Designing a nanobody against an MTTase N-terminal domain

A phenylalanine on a helix lies at the heart of this site, with charged residues and a strand nearby. The target is the MTTase N-terminal domain of tRNA-2-methylthio-N(6)-dimethylallyladenosine synthase from Chlorobium luteolum, and the binder is a 121-residue nanobody. Every structure and binding outcome here comes from computation, not experiment.

Target sequence: RRFYIQTFGCQMNEADSGIIARVLLDAGFRRADTEQDADVVLLNTCAVRENAVEKIAHLLEHLKGAKKRRKTLQVGVLGCVPQHQREEMFSRFPAIDFIAGPDSYRRLPSLIDDAAS

Starting nanobody: QWQLVESGGGLVQAGGSLRLSCTASGFTFSDYLMGWYRQTAGNEREWVAWIFTSGRAVYADSVKGRFTISRDNAKNTVYLQMNSLKPEDTAVYYCAASSEYVRGPRGIDYWGQGTPVTVSS

Predicted complex (target, then binder):
Amino acid sequence: RRFYIQTFGCQMNEADSGIIARVLLDAGFRRADTEQDADVVLLNTCAVRENAVEKIAHLLEHLKGAKKRRKTLQVGVLGCVPQHQREEMFSRFPAIDFIAGPDSYRRLPSLIDDAAS
Amino acid sequence: QWQLVESGGGLVQAGGSLRLSCTASGFTFSDYLMGWYRQTAGNEREWVAWIFTSGRAVYADSVKGRFTISRDNAKNTVYLQMNSLKPEDTAVYYCAASSEYVRGPRGIDYWGQGTPVTVSS
Repeated sequence: RRFYIQTFGCQMNEADSGIIARVLLDAGFRRADTEQDADVVLLNTCAVRENAVEKIAHLLEHLKGAKKRRKTLQVGVLGCVPQHQREEMFSRFPAIDFIAGPDSYRRLPSLIDDAAS
Repeated sequence: QWQLVESGGGLVQAGGSLRLSCTASGFTFSDYLMGWYRQTAGNEREWVAWIFTSGRAVYADSVKGRFTISRDNAKNTVYLQMNSLKPEDTAVYYCAASSEYVRGPRGIDYWGQGTPVTVSS
């Protein structure tokens, strides 16, 4: 399976994207060069700021359409997202298959497999 | 050890109502996203509703406007009020608990044993 990480907005998220990539590579995933080539798209965001949610909203609407054409495509939202924003995103954006914070990154291969049901 | 115990299932005529309850023990209930799933023979479990730790609820389109999920953290209990029942609501209803935001049933941490609901036409 091939993964693509889109990293938004903060320096801590860039470092976290490196950790996320290492976990997935060690589990037998491969990098995709583009979102269009991926089986799993990961949006790594720190959505503490209101504009961060709206920035990913456009991408999530695009991915909703992509999931109709690519039935096995999975979409995860990562990062330190406050609880009220996690609830909003999960309710508002059906394209999201899972949301995971930093304490769950080591479990990402399991979360991806669980979401594929 | 953890436990989820459902009750309130049974036989009801179309247009009727049922209230399901699920009482939890063995984990910190207020930290868990709680939900209801249902299953018909030969099919995978279908998501019905979730209630977040905040009390915000989300519903499947097929039940929206007819079903209401609620929780009482003091009693470690989640409820599903099912109104305007249809024969297609016939299923075994499962209580579910998850510490993670994952849509698929394989992402659920704890399952109840299920309570059967039959809606006759």

Numbering runs sequentially along each chain rather than by an antibody scheme. At the start, the binder's CDR2 loop meets the target helix around Glu87 and Phe90, while CDR3 pairs with the target backbone at Asp97 and Ile99. Each variant is built on the running best and compared with it.

1. What does R103S in CDR3 do? Prediction: it ranks far worse than the starting design, which stays. Binder Arg103 rests against target Phe90 and Asp97 and hydrogen-bonds to the backbone of Phe90, Phe93 and Ile96. The variant has no reliable modelled placement, probably because serine is too short to reach those backbone groups.

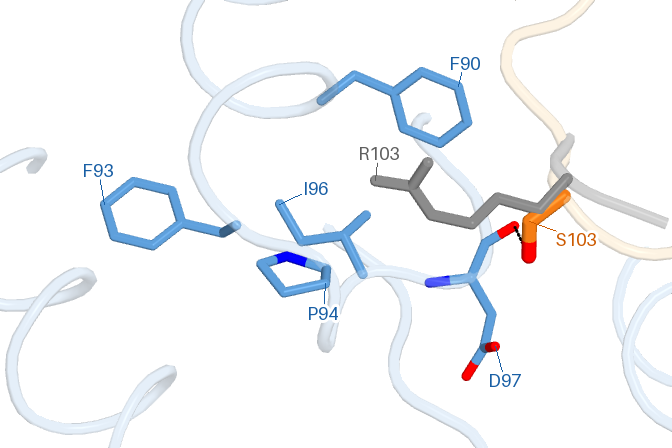
R103S beside target Phe90, Phe93, Ile96 and Asp97, with the old side chain gray, the new one orange and target residues blue. Each close-up shows one of several predicted models, with close polar atoms joined by dashes; the text goes by what most predictions agree on, which may be fewer bonds.

2. How does T53D/G104H, spanning CDR2 and CDR3, fare? Prediction: it is expected to enhance affinity and becomes the running best. Binder Gly104 only grazes the target, whereas His104 lies against target Asp113 and hydrogen-bonds to the backbone of Leu111 and Asp113. Binder Arg106 also gains a salt bridge to Asp113. At binder position 53, aspartate loses threonine's hydrogen bond to target Gln83 and finds no lasting partner. The new contacts lie in CDR3, but the pair shares the credit.

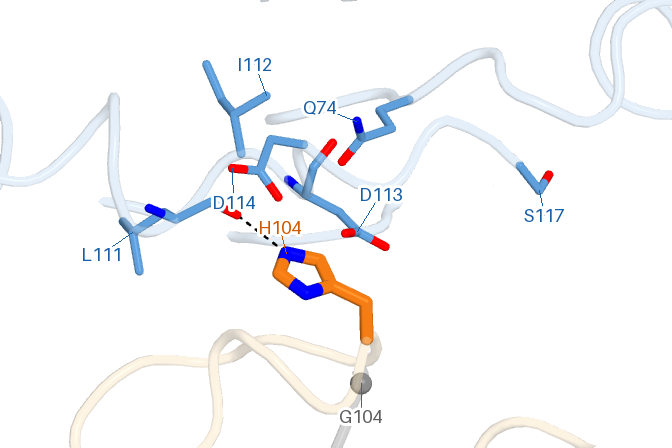
G104H near target Gln74, Leu111, Asp113 and Asp114.

3. What follows from L33D in CDR1? Prediction: the variant scores far below the running best. Binder Leu33 makes only glancing contact with target Phe90, yet aspartate leaves no dependable complex. So slight a contact hardly explains the loss, though a charge beside the aromatic ring may be costly to shield from water.

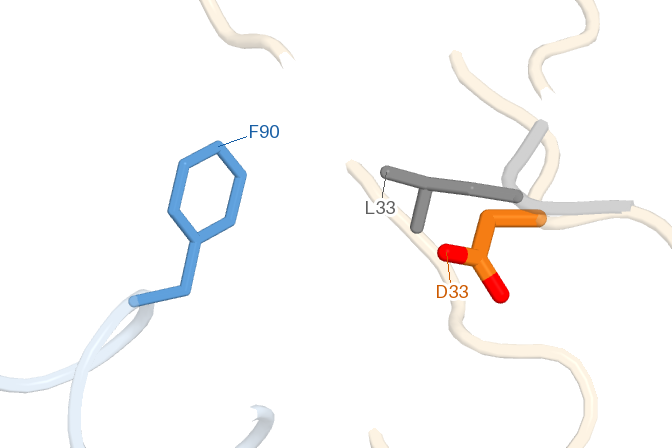
L33D next to target Phe90.

4. How does E100D/Y101I in CDR3 compare? Prediction: it is a poorer predicted binder. Binder Asp100 keeps glutamate's hydrogen bond to target Ser104 and salt bridge to target Arg107. Binder Ile101 preserves the backbone pairing with target Ile99 but lacks tyrosine's contacts with Gln83 and Glu87. The smaller side chains may span this surface less well, although their effects cannot be separated.

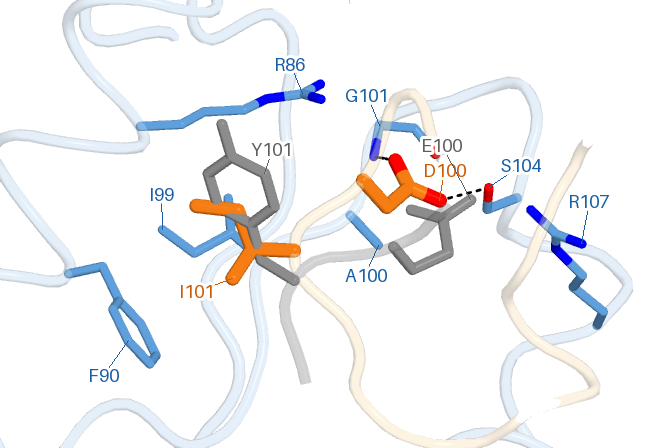
E100D/Y101I among target Arg86, Phe90, Ile99, Ser104 and Arg107.

5. What is the effect of F52E/S54Q in CDR2? Prediction: the predicted effect is strongly negative. In the running best, binder Phe52 leans on target Glu87 and Phe90, and binder Ser54 hydrogen-bonds to Glu87. The variant cannot be placed with confidence. Repulsion between the new glutamate and target Glu87 is plausible, but the longer glutamine could also contribute.

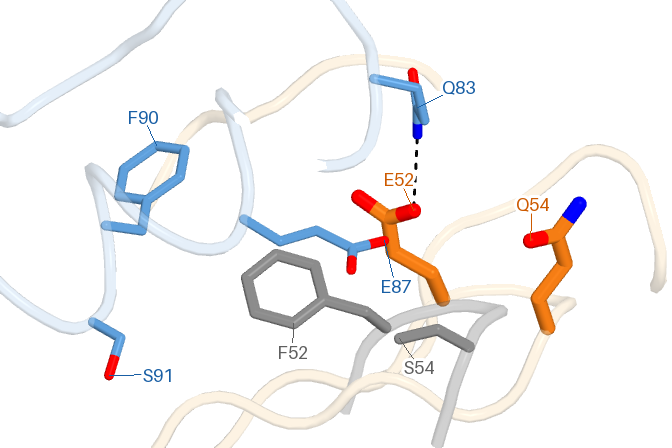
F52E/S54Q with target Gln83, Glu87, Phe90 and Ser91.

6. Where does R56K/R103W, in CDR2 and CDR3, rank? Prediction: it ranks worse. Binder Trp103 touches target Phe90 and retains bonds to the backbone of Ile96 and Asp97, but arginine's bonds to the Phe90 and Phe93 backbone disappear. Binder Lys56 trades contact with target Glu87 for a hydrogen bond to Ser91. The thinner network at position 103 is a likely cause, though it is not isolated here.

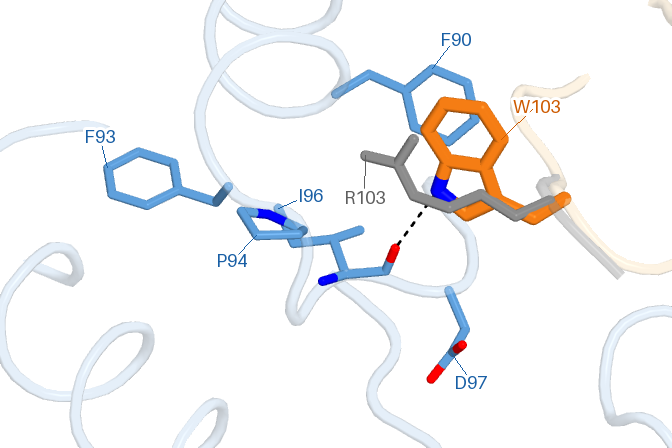
R103W beside target Phe90, Phe93, Ile96 and Asp97.

7. What happens with F52I/R103I, in the same two loops? Prediction: the pair is expected to reduce affinity sharply. It removes both the binder ring lying against target Glu87 and Phe90 and the arginine side chain that bonds to the target backbone. No convincing complex emerges. Isoleucine offers neither a flat face nor side-chain hydrogen bonds, so either mutation could be responsible.

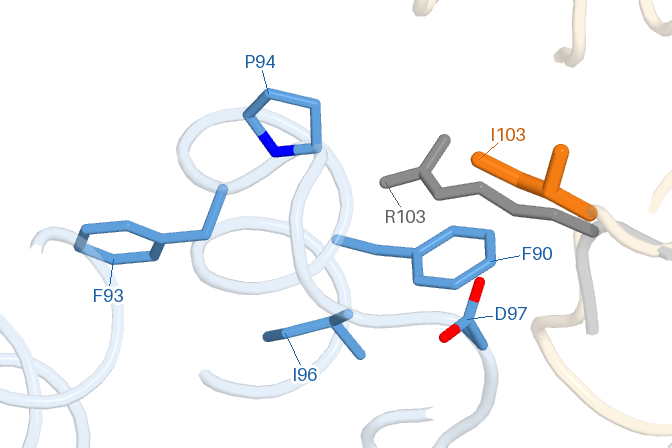
R103I, with the variant overlaid on the earlier design's pose, near target Phe90, Phe93 and Ile96.

8. What does R103F do alone? Prediction: it scores below the running best. Binder Phe103 still touches target Phe90 but loses all of arginine's hydrogen bonds, including the backbone pairing with target Asp97. Aromatic packing appears to replace only part of what arginine supplies.

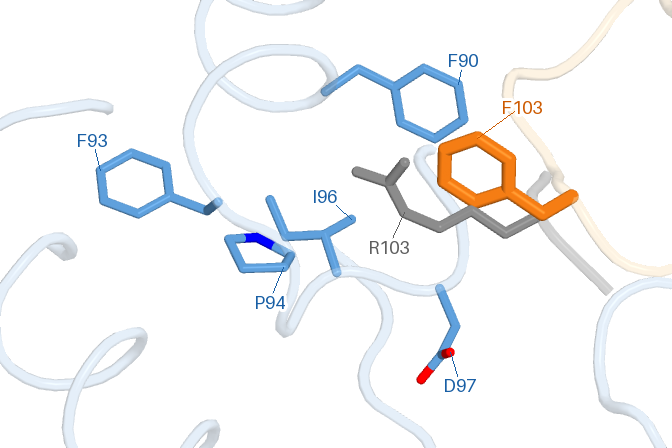
R103F with target Phe90, Phe93, Ile96 and Asp97.

9. How does F52N in CDR2 fare? Prediction: it is a better predicted binder and is carried forward as the running best. Binder Asn52 gives up phenylalanine's packing on target Glu87 and Phe90 and merely brushes Gln83. Meanwhile binder Trp47, in the framework, and Trp50 settle against target Phe90, and binder Val58 meets Glu87. Some hydrogen bonds go, including that from binder Ser54 to Glu87. The smaller residue may allow a shift that brings the tryptophans onto the target ring.

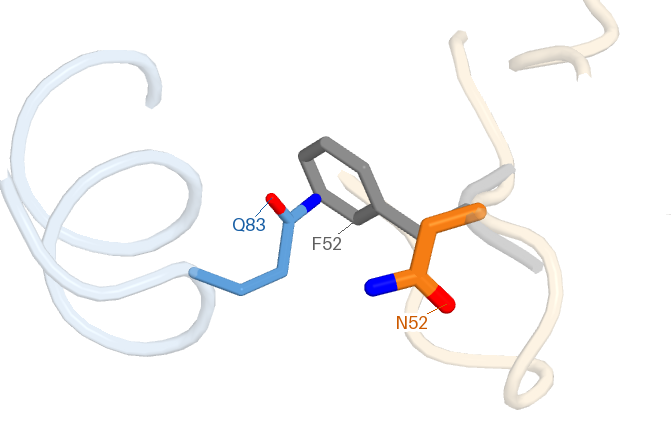
F52N near target Gln83, with the old binder overlaid on the new pose.

10. What comes of L33Q/R103F, in CDR1 and CDR3? Prediction: it ranks far worse. Binder Leu33 now only skims target Gln83, while binder Arg103 keeps its bonds to the target backbone and contacts Phe90, Pro94 and Asp97. The variant has no trustworthy placement. Losing arginine probably matters, as in variant 8, but glutamine's share is unknown.

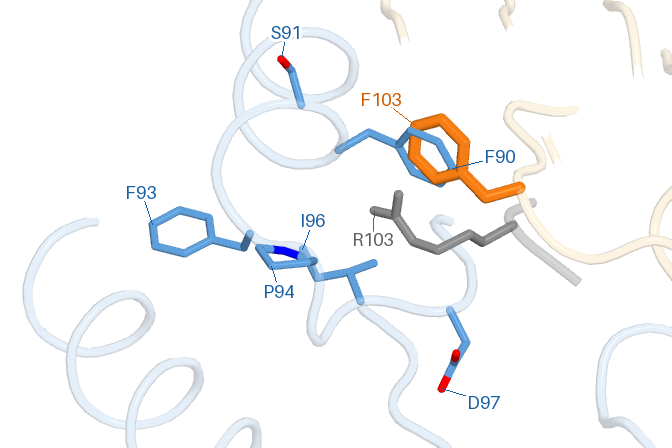
R103F, with the variant superimposed on the earlier design's pose, beside target Phe90, Pro94 and Asp97.

11. How does E100D/Y101I behave with binder Asn52 present? Prediction: it scores far below the running best. Here binder Glu100 forms a salt bridge with target Arg86 and a hydrogen bond with target Ser104, while binder Tyr101 lies across Arg86, Glu87 and Phe90. The mutated loop yields no reliable complex. As in variant 4, lost reach or lost aromatic surface may be the reason.

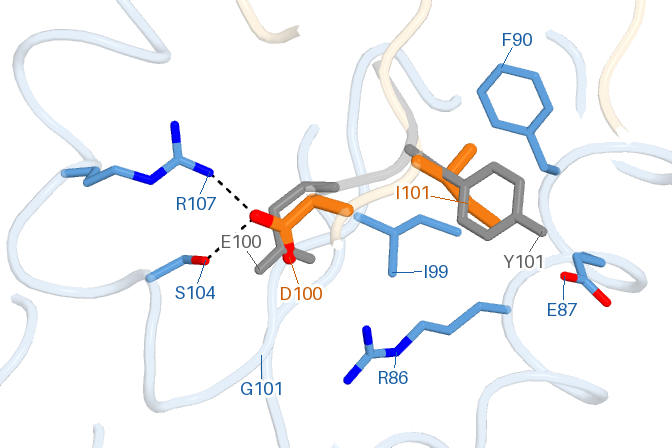
E100D/Y101I among target Arg86, Glu87, Phe90 and Ser104.

12. What does R103I do by itself? Prediction: a large drop in affinity is expected. Isoleucine's side chain cannot reproduce the bonds from binder Arg103 to the backbone of target Phe90, Phe93 and Ile96, and the binder's position becomes uncertain. This suggests that the same mutation could be enough to account for variant 7.

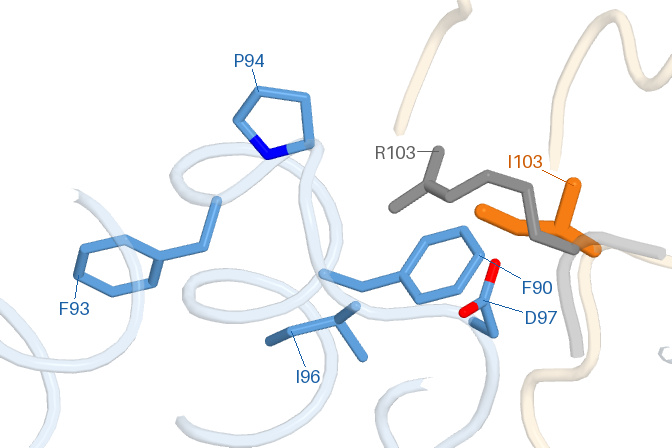
R103I near target Phe90, Phe93, Pro94 and Ile96.

13. Where does N52H/G107D, in CDR2 and CDR3, stand? Prediction: it is a much poorer predicted binder. Binder His52 makes fuller contact with target Gln83 than asparagine does. Binder Asp107 touches target Leu111 but loses glycine's backbone hydrogen bond to target Arg107, and binder Val102 leaves target Phe98. The loop may need glycine's flexibility, or histidine may crowd CDR2; the pair leaves this open.

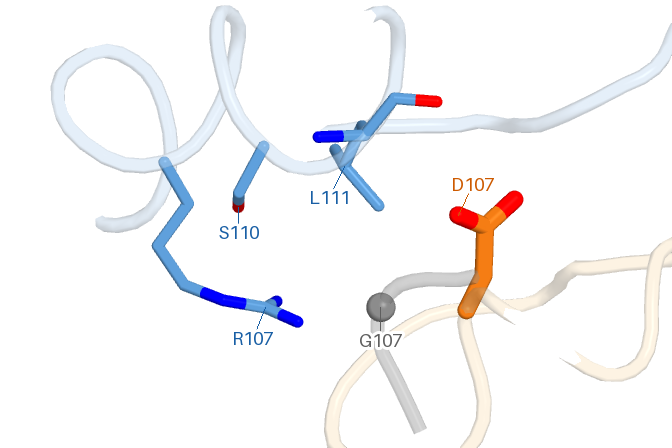
G107D beside target Arg107, Ser110 and Leu111.

14. What results from N52S/R103I? Prediction: the predicted effect is heavily negative. Binder Asn52 has little direct contact to lose, whereas binder Arg103 is bonded to the target backbone, and no credible complex remains after the changes. R103I alone causes a large loss in variant 12, so little can be learned about the serine.

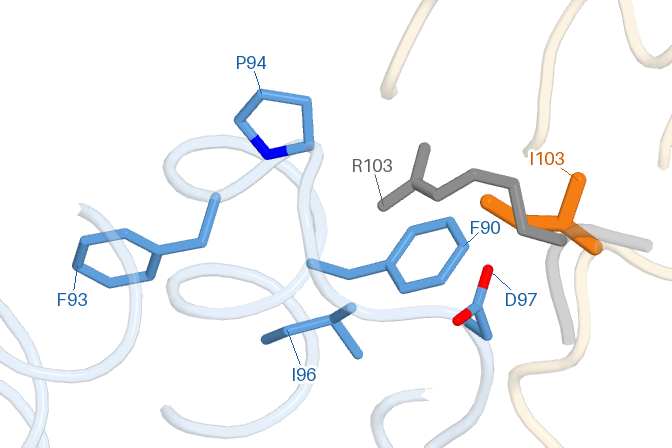
R103I with target Phe90, Phe93, Ile96 and Asp97.

15. What does H104G, restoring the original CDR3 residue, do? Prediction: it ranks about the same, and the running best keeps histidine. Binder His104 hydrogen-bonds to target Gln74 and the Leu111 backbone and rests on Asp97 and Asp113, while glycine scarcely reaches Asp97. Those contacts apparently bring little net benefit in this background, which cautions against crediting histidine alone for variant 2.

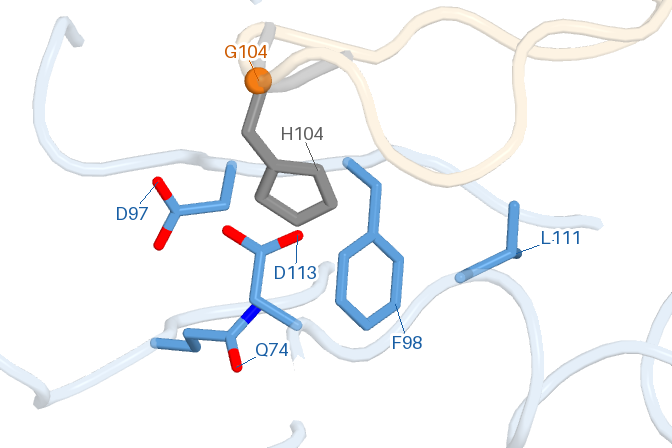
H104G near target Gln74, Asp97, Leu111 and Asp113.

16. How does R56K in CDR2 fare alone? Prediction: expected affinity is essentially unchanged, and arginine stays. Either binder side chain lies against target Glu87, so a long, positive residue seems adequate in both forms. This points toward R103W as the liability in variant 6, although the background differs.

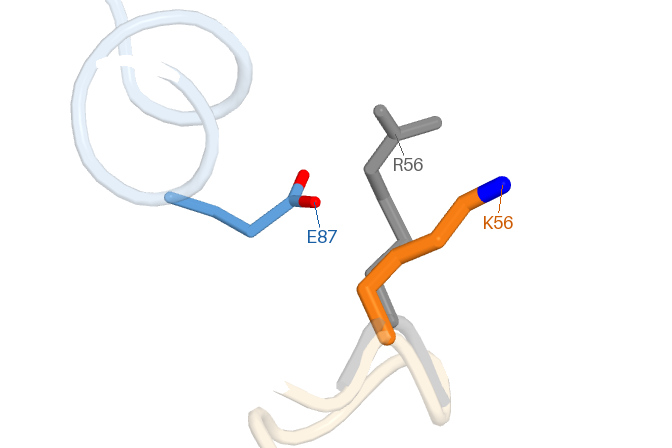
R56K next to target Glu87.

The overall best is variant 9, which carries F52N/T53D/G104H. It ranks far better than the starting design, and its interface is modelled with confidence.

Final nanobody: QWQLVESGGGLVQAGGSLRLSCTASGFTFSDYLMGWYRQTAGNEREWVAWINDSGRAVYADSVKGRFTISRDNAKNTVYLQMNSLKPEDTAVYYCAASSEYVRHPRGIDYWGQGTPVTVSS

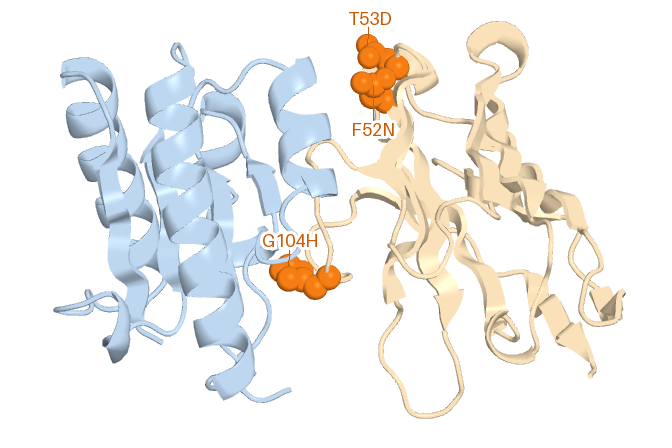
The whole final complex, with the target pale blue, the binder pale orange and the side chains that differ from the start as orange spheres.

The predictions favor a CDR3 that pairs with the target backbone at Asp97 and Ile99. The clearest preference is for arginine at binder position 103, whose long side chain can donate hydrogen bonds to the backbone of target Phe90, Phe93 and Ile96. Phenylalanine there ranks worse, and serine and isoleucine far worse. Binder Glu100 and Tyr101, tested only together, are favored as a long acid and an aromatic ring beside target Arg86. Binder Gly107 and Asp109 engage target Arg107, though neither is tested alone.

Around target Phe90, the predictions favor small, neutral asparagine at binder position 52, with binder Trp47 and Trp50 supplying the aromatic packing. Binder Asp53 is retained without a separate test, position 104 accepts histidine or glycine, and position 56 accepts arginine or lysine. The binder changes to avoid are replacing Arg103, putting aspartate at position 33, and the pairs E100D/Y101I, F52E/S54Q and N52H/G107D.